Researcher: Which part of the target does this binder cover?

Modeller: The target is a hemerythrin domain-containing protein from Gammaproteobacteria. The covered surface is mostly helical and strongly acidic, with many glutamates and aspartates. Histidines sit among them, along with a small patch of lysine and serine and a few greasy side chains.

Researcher: These are the sequences at the outset.
Target: MSIYTYLKDDHKKIKALLQSIEDLGPQESQQRDECFNDLKKTLILHSKAEEKVFYKPLKKSADTQNEVEHGEEEHQEAELLMRELTSERLTGNAWYQKFLKLKSDLEHHIEEEEEDIFADAQAVLSDKKADKMEKSMRKAKKEEQQKRSISERHFSDSAH
Starting binder: NDDDDEGSGGSFEWKRKLRKKVQELEFADGDFDEKEFRDFLLFLNNKQRKFLKEKVIEWADHFKDKEVLEEVLKIANQ

The two are predicted to dock like this:
């Protein structure tokens, strides 16, 4: 499986979670909170692994450097929106409208990546290198998840 | 103004700009500014106008206000 198919599969999961949250609507619910927590985890693991494995070598080429730098900026903007959506300051429709902004930002980011960045990456990355990146992505996600579980344990240990 | 500015980064930048414009239009409603949109189109070459129209059509279901969608397509086809 190539990096491009791997990333597209991740994007499908992210888009499905975004749609599920939109369909649940502006009323707060435990189901929506769980779906949003799943989205946050899925997106952050995807984005951090993608930067380390896929974007990092593309930064070495003038042909793709600017494109993946924009991609990293869009990851940072999405992280800011997720932090605002996690805060207790937004409720009801205000939360929902900001979520719709996050959904729109992420979906347009995904399209730009799949249509433009992947095409340019194929001119820079050999097929062999792209094929090896899937295993590297899985490893990077596991490492990121493990790092964040250690941080969560430090916070959780003070409850109960 | 020519079609051969396909060097890496150059085509990406104007495509990115147009994707962002489509996203703006998706959230427009009664505050849609027709004059501003017509002025925006004046600076696009034929290839860029074609790309914009294709993206508006592709993202049509995401437009918050369908009257804005219809007006955007009407103006873009002029």
């Amino acid at each position: 499986m190539s990096i491009y198919t791997y990333l597209k599969d991740d994007h499908k999961k992210i888009k499905a979670l975004l749609q599920s949250i939109e369909d649940l609507g502006p009323q707060e619910s435990q189901q929506r909170d769980e779906c949003f927590n799943d989205l946050k985890k899925t997106l952050i693991l995807h984005s951090k692994a993608e930067e380390k494995v896929f974007y990092k070598p593309l930064k070495k080429s003038a042909d793709t450097q600017n494109e993946v730098e924009h991609g990293e900026e869009e990851h940072q903007e999405a992280e800011l929106l997720m932090r605002e959506l996690t805060s207790e300051r937004l409720t009801g429709n205000a939360w929902y409208q900001k979520f719709l902004k996050l959904k729109s930002d992420l979906e347009h980011h995904i399209e730009e990546e799949e249509e433009d960045i992947f095409a340019d990456a194929q001119a820079v990355l050999s097929d062999k290198k792209a094929d090896k990146m899937e295993k590297s992505m899985r490893k990077a996600k596991k490492e990121e998840q493990q790092k964040r579980s250690i941080s969560e344990r430090h916070f959780s240990d003070s409850a109960h | 103004n020519d079609d051969d500015d396909e060097g890496s980064g150059g085509s990406f930048e104007w495509k990115r700009k147009l994707r962002k414009k489509v996203q703006e239009l998706e959230f427009a409603d009664g505050d849609f500014d027709e004059k501003e949109f017509r002025d925006f189109l004046l600076f696009l070459n034929n290839k860029q106008r074609k790309f914009l129209k294709e993206k508006v059509i592709e993202w049509a279901d995401h437009f918050k206000d369908k009257e804005v969608l219809e007006e955007v397509l009407k103006i873009a086809n002029q």
How far can the comparisons be trusted?

Modeller: The structures are models, and whether each mutation helps or hurts binding is a computed prediction that no experiment has confirmed. In the starting model, the binder's first and third helices make most of the contacts.

Researcher: The first step combines R16H, E58K, W59Y and H62N. Does the binder gain from it?

Modeller: No, predicted binding is reduced, so the starting design remains the parent. Arg16, on the first helix, forms salt bridges with the target's Glu74 and Glu112; His16 keeps only a hydrogen bond to Glu112. On the third helix, Glu58 sits near the target's Glu111 and Glu115, an unfavorable match of like charges, and Lys58 forms a salt bridge with Glu111 instead. Asn62 gains a hydrogen bond to the target's Glu107. Tyr59 still reaches Glu111 but no longer lies against the side chain of Glu107 as Trp59 does. The smaller ring may cost more than the new contacts return, though the four changes can't be separated.

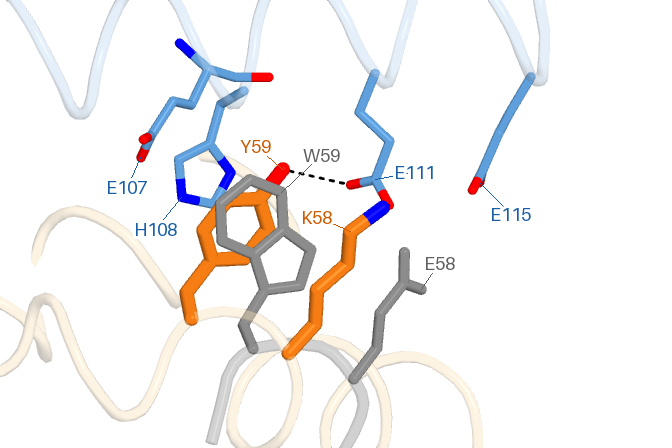
W59Y and E58K beside the target's Glu107, His108, Glu111 and Glu115, with the old side chains gray, the new ones orange and the target's residues blue. Each close-up shows one of several predicted models, with close polar atoms joined by dashes; a bond that most other predictions lack is treated as absent in the text.

Researcher: Next come S8P and R16H together, again on the starting design.

Modeller: This pair is predicted to bind better, and it becomes the parent. Ser8, in the loop before the first helix, only grazes the target's Asp63, and Pro8 has no lasting contact. His16 gives up the arginine's salt bridges but still rests on the target's His70 and Glu112, with a hydrogen bond to Glu112. Those contacts don't explain a gain. Proline may help by stiffening the loop, but neither mutation is tested alone.

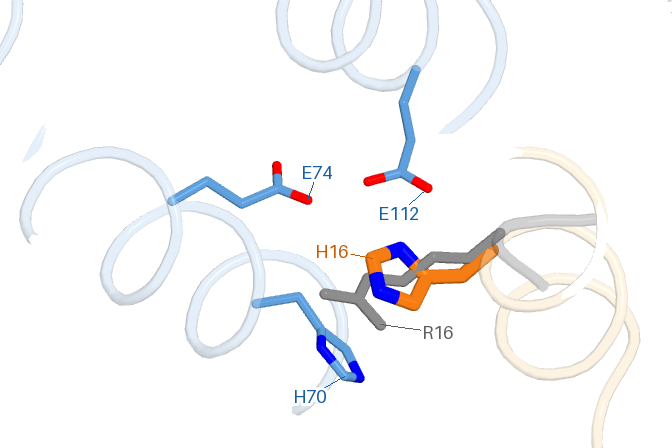
R16H beside the target's His70, Glu74 and Glu112.

Researcher: What about E13N, R19Y, F27L and W59Y on that new parent?

Modeller: Computed binding goes down sharply, and the parent stays. The model finds no reliable placement for this variant, so only the lost contacts can be described. In the parent, Glu13 hydrogen-bonds to the target's His70, Arg19 forms salt bridges with Glu111, Glu115 and Asp116, Phe27 lies against Lys101 and Ser104, and Trp59 covers Glu107, His108 and Glu111. Losing the positive charge of Arg19 on such an acidic surface is a likely part of the harm, but the blame can't be divided.

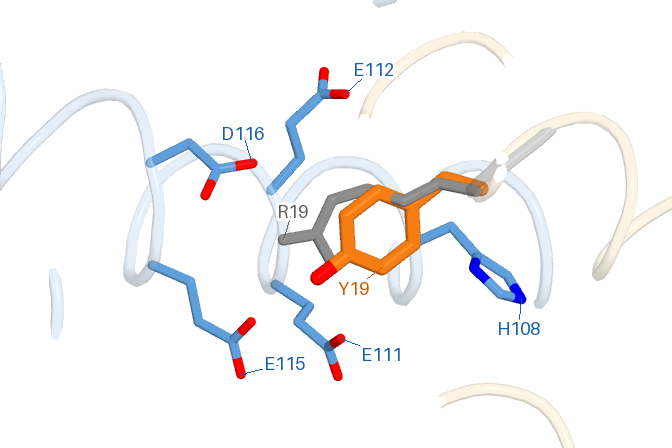
R19Y laid onto the parent's pose, near the target's His108, Glu111, Glu112, Glu115 and Asp116.

Researcher: And Q23D with H62N?

Modeller: The double mutant is expected to be a much weaker binder, so the parent is kept. Gln23, on the first helix, hydrogen-bonds to the target's Ser104 and Asp105 and rests on His108. His62, on the third, has only a marginal contact with Glu107. No trustworthy pose emerges for the variant. Asp23 would probably bring a negative charge up against the target's Asp105, though the share due to H62N is unknown.

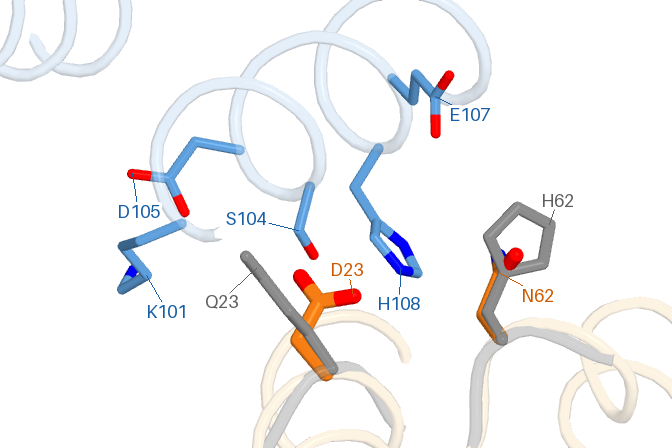
Q23D and H62N laid onto the parent's pose, near the target's Lys101, Ser104, Asp105, Glu107 and His108.

Researcher: Now a single mutation, W59F.

Modeller: Predicted binding is greatly reduced, and the parent is unchanged. Trp59 spreads over the target's Glu107, His108 and Glu111 and also hydrogen-bonds to Glu111. The variant has no dependable pose, but phenylalanine is smaller and can't form a side-chain hydrogen bond, which plausibly accounts for the loss. Here the effect belongs to this one position.

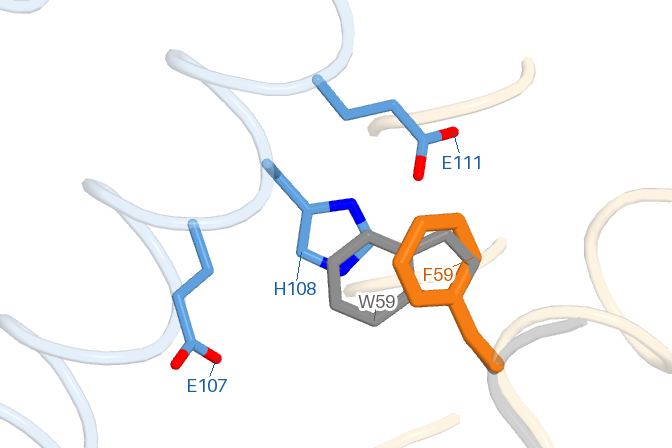
W59F laid onto the parent's pose, near the target's Glu107, His108 and Glu111.

Researcher: Does adding D31K to W59F change the picture?

Modeller: It doesn't rescue it: the pair is predicted to bind far worse than the parent, which stays. Asp31 lies in a loop with no steady contact to the target, and the variant again lacks a believable pose. The loss of Trp59 is the likelier cause, since W59F alone also does badly.

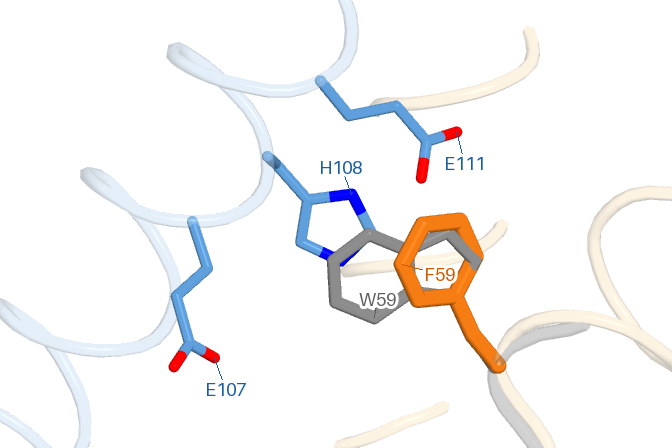
W59F, from the step that also carries D31K, laid onto the parent's pose near the target's Glu107, His108 and Glu111.

Researcher: The next step has F12I, E26R, F27W and K64F.

Modeller: This combination is expected to be a far weaker binder, and the parent holds. Phe12, near the start of the first helix, nestles among the target's Glu67, His70, Glu112, Asp116 and Ile117. Further along, Glu26 hydrogen-bonds to His108 and Phe27 lies against Lys101 and Ser104, while Lys64, in a loop, just reaches Gln97. The model can't place the variant with confidence. Isoleucine lacks the flat aromatic ring of Phe12 and may fill that site less well, but any of the four could contribute.

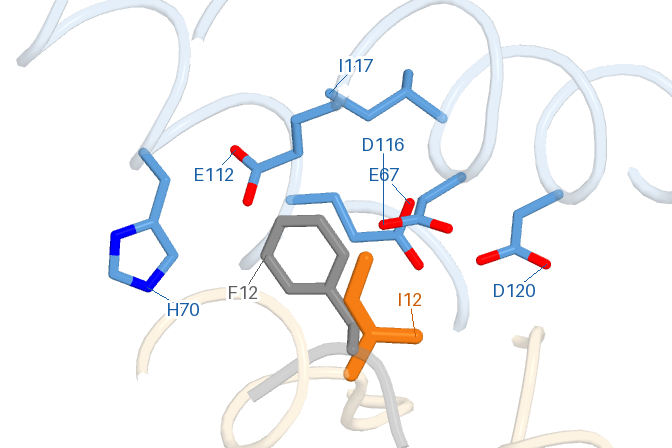
F12I laid onto the parent's pose, near the target's Glu67, His70, Glu112, Asp116, Ile117 and Asp120.

Researcher: H62Q on its own looks mild. Is it?

Modeller: Not by the prediction: computed binding goes down by a large margin, and the parent remains. Yet both His62 and Gln62 make only a slight contact with the target's Glu107, and nothing else at the interface changes notably. The contacts leave this result unexplained.

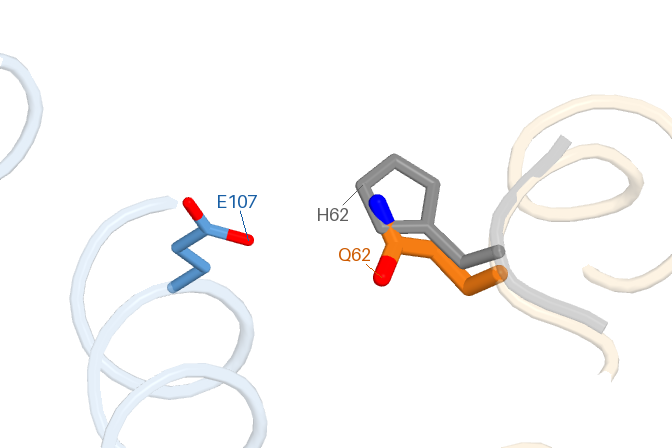
H62Q beside the target's Glu107.

Researcher: W59Y has appeared only in company so far. What does it do alone?

Modeller: Alone, it is predicted to bind far worse, so Trp59 stays in the parent. Tyr59 keeps the hydrogen bond to the target's Glu111 and still touches His108, but loses its packing against Glu107. Elsewhere, the binder's Lys15 gains a salt bridge with the target's Asp116, and Glu26 a hydrogen bond to Ser104, without making up the deficit. Tyrosine's smaller surface is the probable reason.

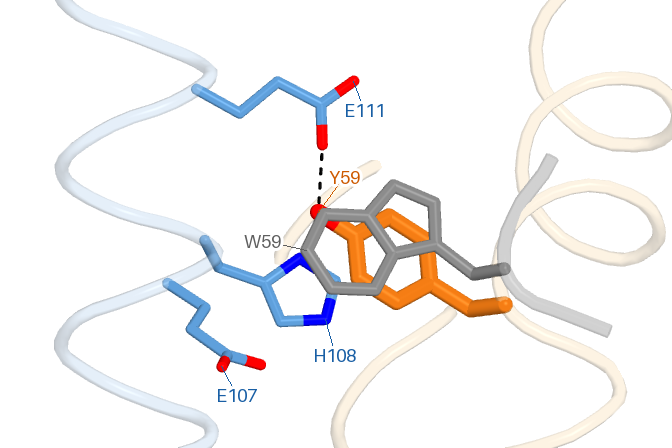
W59Y beside the target's Glu107, His108 and Glu111.

Researcher: Then H16R, which restores the original arginine, together with R19L.

Modeller: Predicted binding drops steeply, and the parent keeps His16 and Arg19. His16 rests on the target's His70 and Glu112; Arg19 pairs with Glu111, Glu115 and Asp116. The variant's pose is too uncertain to read. Leucine can't form those salt bridges, so R19L is a reasonable suspect, but the step doesn't separate it from H16R.

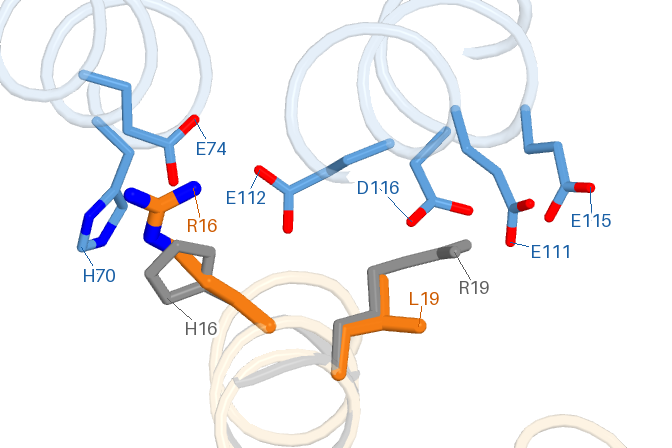
R19L and H16R laid onto the parent's pose, near the target's His70, Glu74, Glu111, Glu112, Glu115 and Asp116.

Researcher: How do F12L, K55E, E58G and K64S fare?

Modeller: Badly: the set is expected to bind much more weakly, and the parent stands. Lys55, on the third helix, forms salt bridges with the target's Glu111 and Glu115, close to where Glu58 faces the same two residues. Phe12 and Lys64 lose their side chains' contacts with the first helix site and Gln97 respectively, as far as an unreliable pose lets anyone judge. K55E probably turns an attraction into a repulsion, though its share of the damage is unknown.

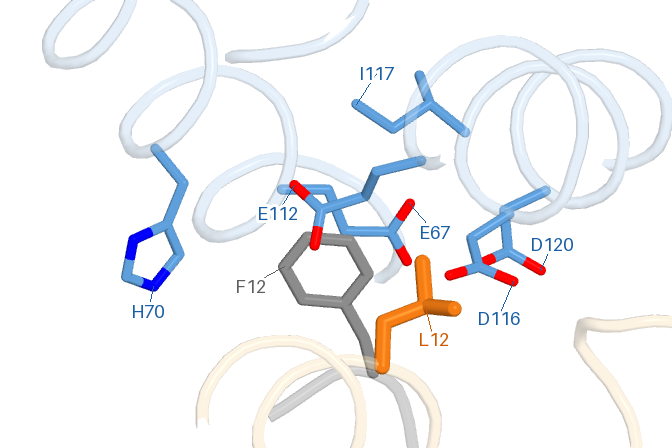
F12L laid onto the parent's pose, near the target's Glu67, His70, Glu112, Asp116, Ile117 and Asp120.

Researcher: L52F is a single mutation on the third helix. Does it matter?

Modeller: It does: L52F is predicted to bind better and becomes the new parent. Neither Leu52 nor Phe52 has a steady contact with the target, so the interface doesn't explain the gain. The larger aromatic side chain may improve packing within the binder itself, but that is only a guess.

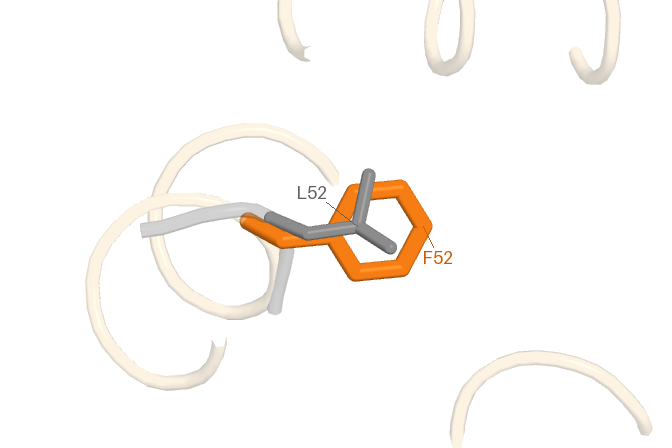
L52F, with no target residue close enough to be drawn.

Researcher: On that parent, what do K15R and W59F do?

Modeller: Together they reduce predicted binding, so the parent is retained. Arg15, on the first helix, gains salt bridges with the target's Glu115 and Asp116, where Lys15 has only a passing contact with Asp116. Phe59 still covers Glu107, His108 and Glu111 but loses the hydrogen bond to Glu111, and Phe12 lets go of Ile117. The missing hydrogen bond may outweigh the added charge pairing, though the two mutations are not separated.

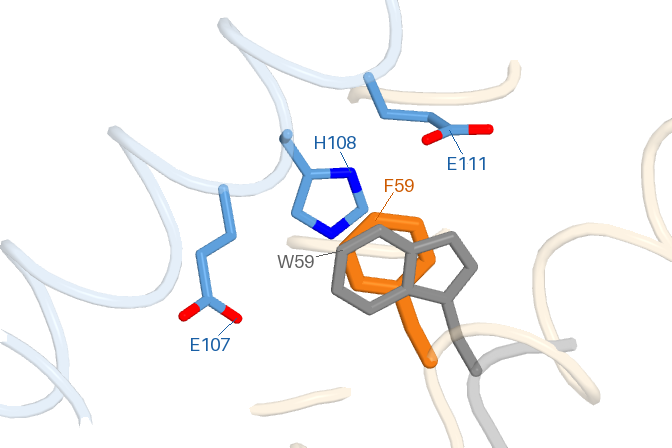
W59F beside the target's Glu107, His108 and Glu111.

Researcher: K15L and R19Y next.

Modeller: The pair is predicted to bind far worse, and the parent is kept. Lys15 sits near the target's Asp116, and Arg19 forms salt bridges with Glu111, Glu115 and Asp116. The variant yields no pose worth interpreting. Both mutations remove a positive charge facing acidic residues, which likely hurts, in proportions that can't be told.

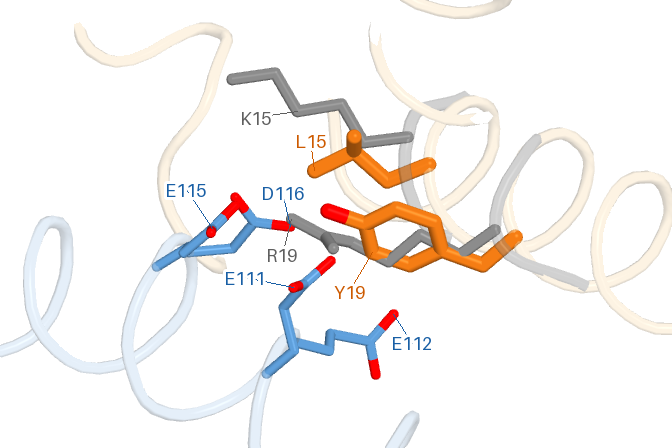
R19Y and K15L laid onto the parent's pose, near the target's Glu111, Glu112, Glu115 and Asp116.

Researcher: R19K keeps the charge. Here it comes with E13F, K15N and Q23N.

Modeller: Even so, computed binding falls heavily and the parent stays. Besides Arg19's salt bridges, the parent has hydrogen bonds from Glu13 to the target's His70 and from Gln23 to Ser104 and Asp105. No firm pose is available for the variant. Phe13 can't replace the hydrogen bond of Glu13, a plausible contribution, but this step doesn't show whether lysine would serve at position 19.

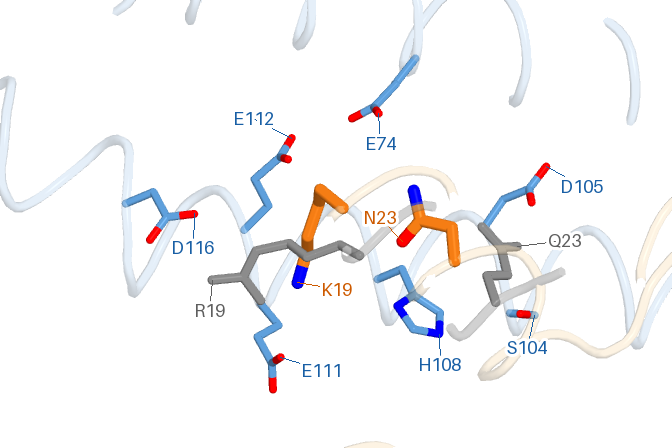
R19K and Q23N laid onto the parent's pose, near the target's Glu74, Ser104, Asp105, His108, Glu111, Glu112 and Asp116.

Researcher: And F12N, E13H, E26N and E58K?

Modeller: This group is expected to be a far weaker binder, leaving the parent in place. Phe12 loses its place among Glu67, His70, Glu112, Asp116 and Ile117 of the target, while Glu13 and Glu26 give up hydrogen bonds to His70 and His108. The model can't settle the variant's position. Asn12, small and polar, is probably a poor substitute for a greasy ring, but E58K and the others are tangled up in the same result.

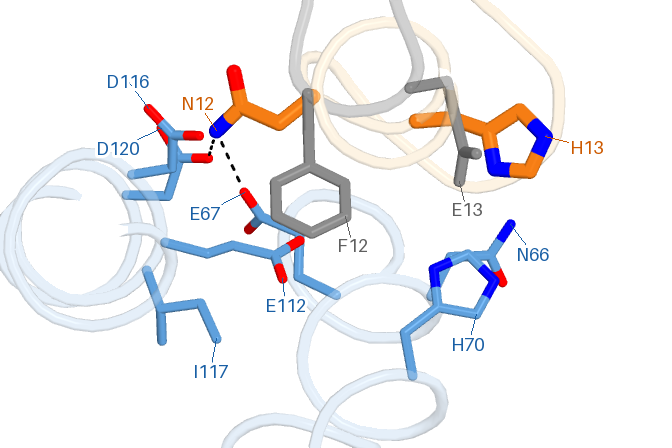
F12N and E13H near the target's Asn66, Glu67, His70, Glu112, Asp116, Ile117 and Asp120.

Researcher: E58K returns with L42S, H62Q and E70K. What now?

Modeller: Predicted binding is improved, and this variant becomes the parent. Lys58 forms salt bridges with the target's Glu111 and Glu115, where Glu58 had faced them with like charge. Gln62 touches only Lys103, lightly, while positions 42 and 70, on the second and fourth helices, have no steady contact before or after. Relief of the charge clash is the clearest likely reason, but the credit stays shared among the four.

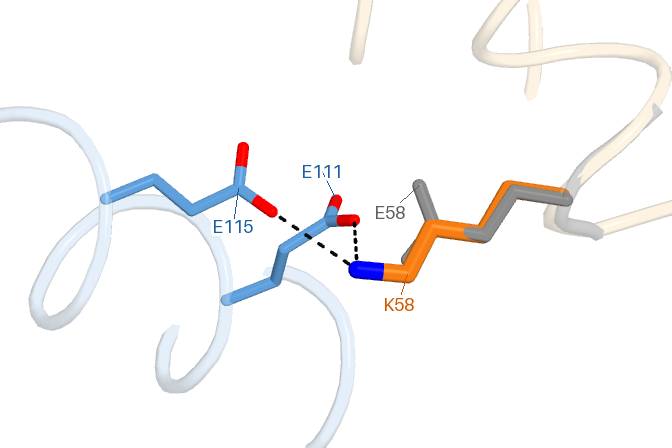
E58K beside the target's Glu111 and Glu115.

Researcher: Which design is best overall?

Modeller: This last one, with S8P, R16H, L42S, L52F, E58K, H62Q and E70K. It is predicted to bind far better than the starting design, and its modelled interface is confident.
Final binder: NDDDDEGPGGSFEWKHKLRKKVQELEFADGDFDEKEFRDFLSFLNNKQRKFFKEKVIKWADQFKDKEVLKEVLKIANQ

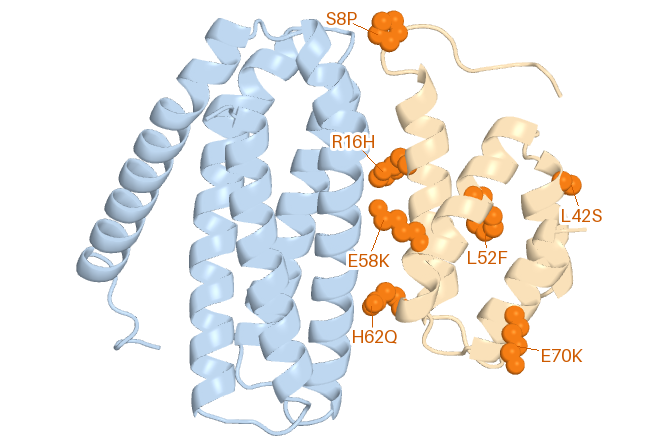
The whole final complex, with the target pale blue, the binder pale orange and the side chains that differ from the start shown as orange spheres.

Researcher: So what does this target want from a binder?

Modeller: The predictions favor a large aromatic side chain that can also hydrogen-bond at position 59. This is the best-supported lesson: tryptophan lies over the target's Glu107, His108 and Glu111, and both phenylalanine and tyrosine do far worse as single mutations.

They also favor positive charge facing the acidic helices. Arg19 and Lys55 pair with the target's Glu111 and Glu115, and every step that replaces either one fares far worse, though always alongside other mutations. Lysine at 58 fits the same logic, but it appears in two losing combinations as well as the winning one, so its value is likely rather than settled.

Phenylalanine at 12 suits the site around the target's His70 and Ile117; isoleucine, leucine and asparagine all appear in much weaker predicted binders, never alone. Glu13, Gln23 and Glu26 supply hydrogen bonds to the target's His70, Ser104, Asp105 and His108, and the predictions favor keeping them, with the same caveat.

What to avoid, then, is shrinking Trp59, or placing negative charge opposite the target's glutamates and aspartates. Caution is also due away from the obvious contacts: L52F helps without touching the target, and H62Q hurts alone yet belongs to the best design. An interface view doesn't explain everything.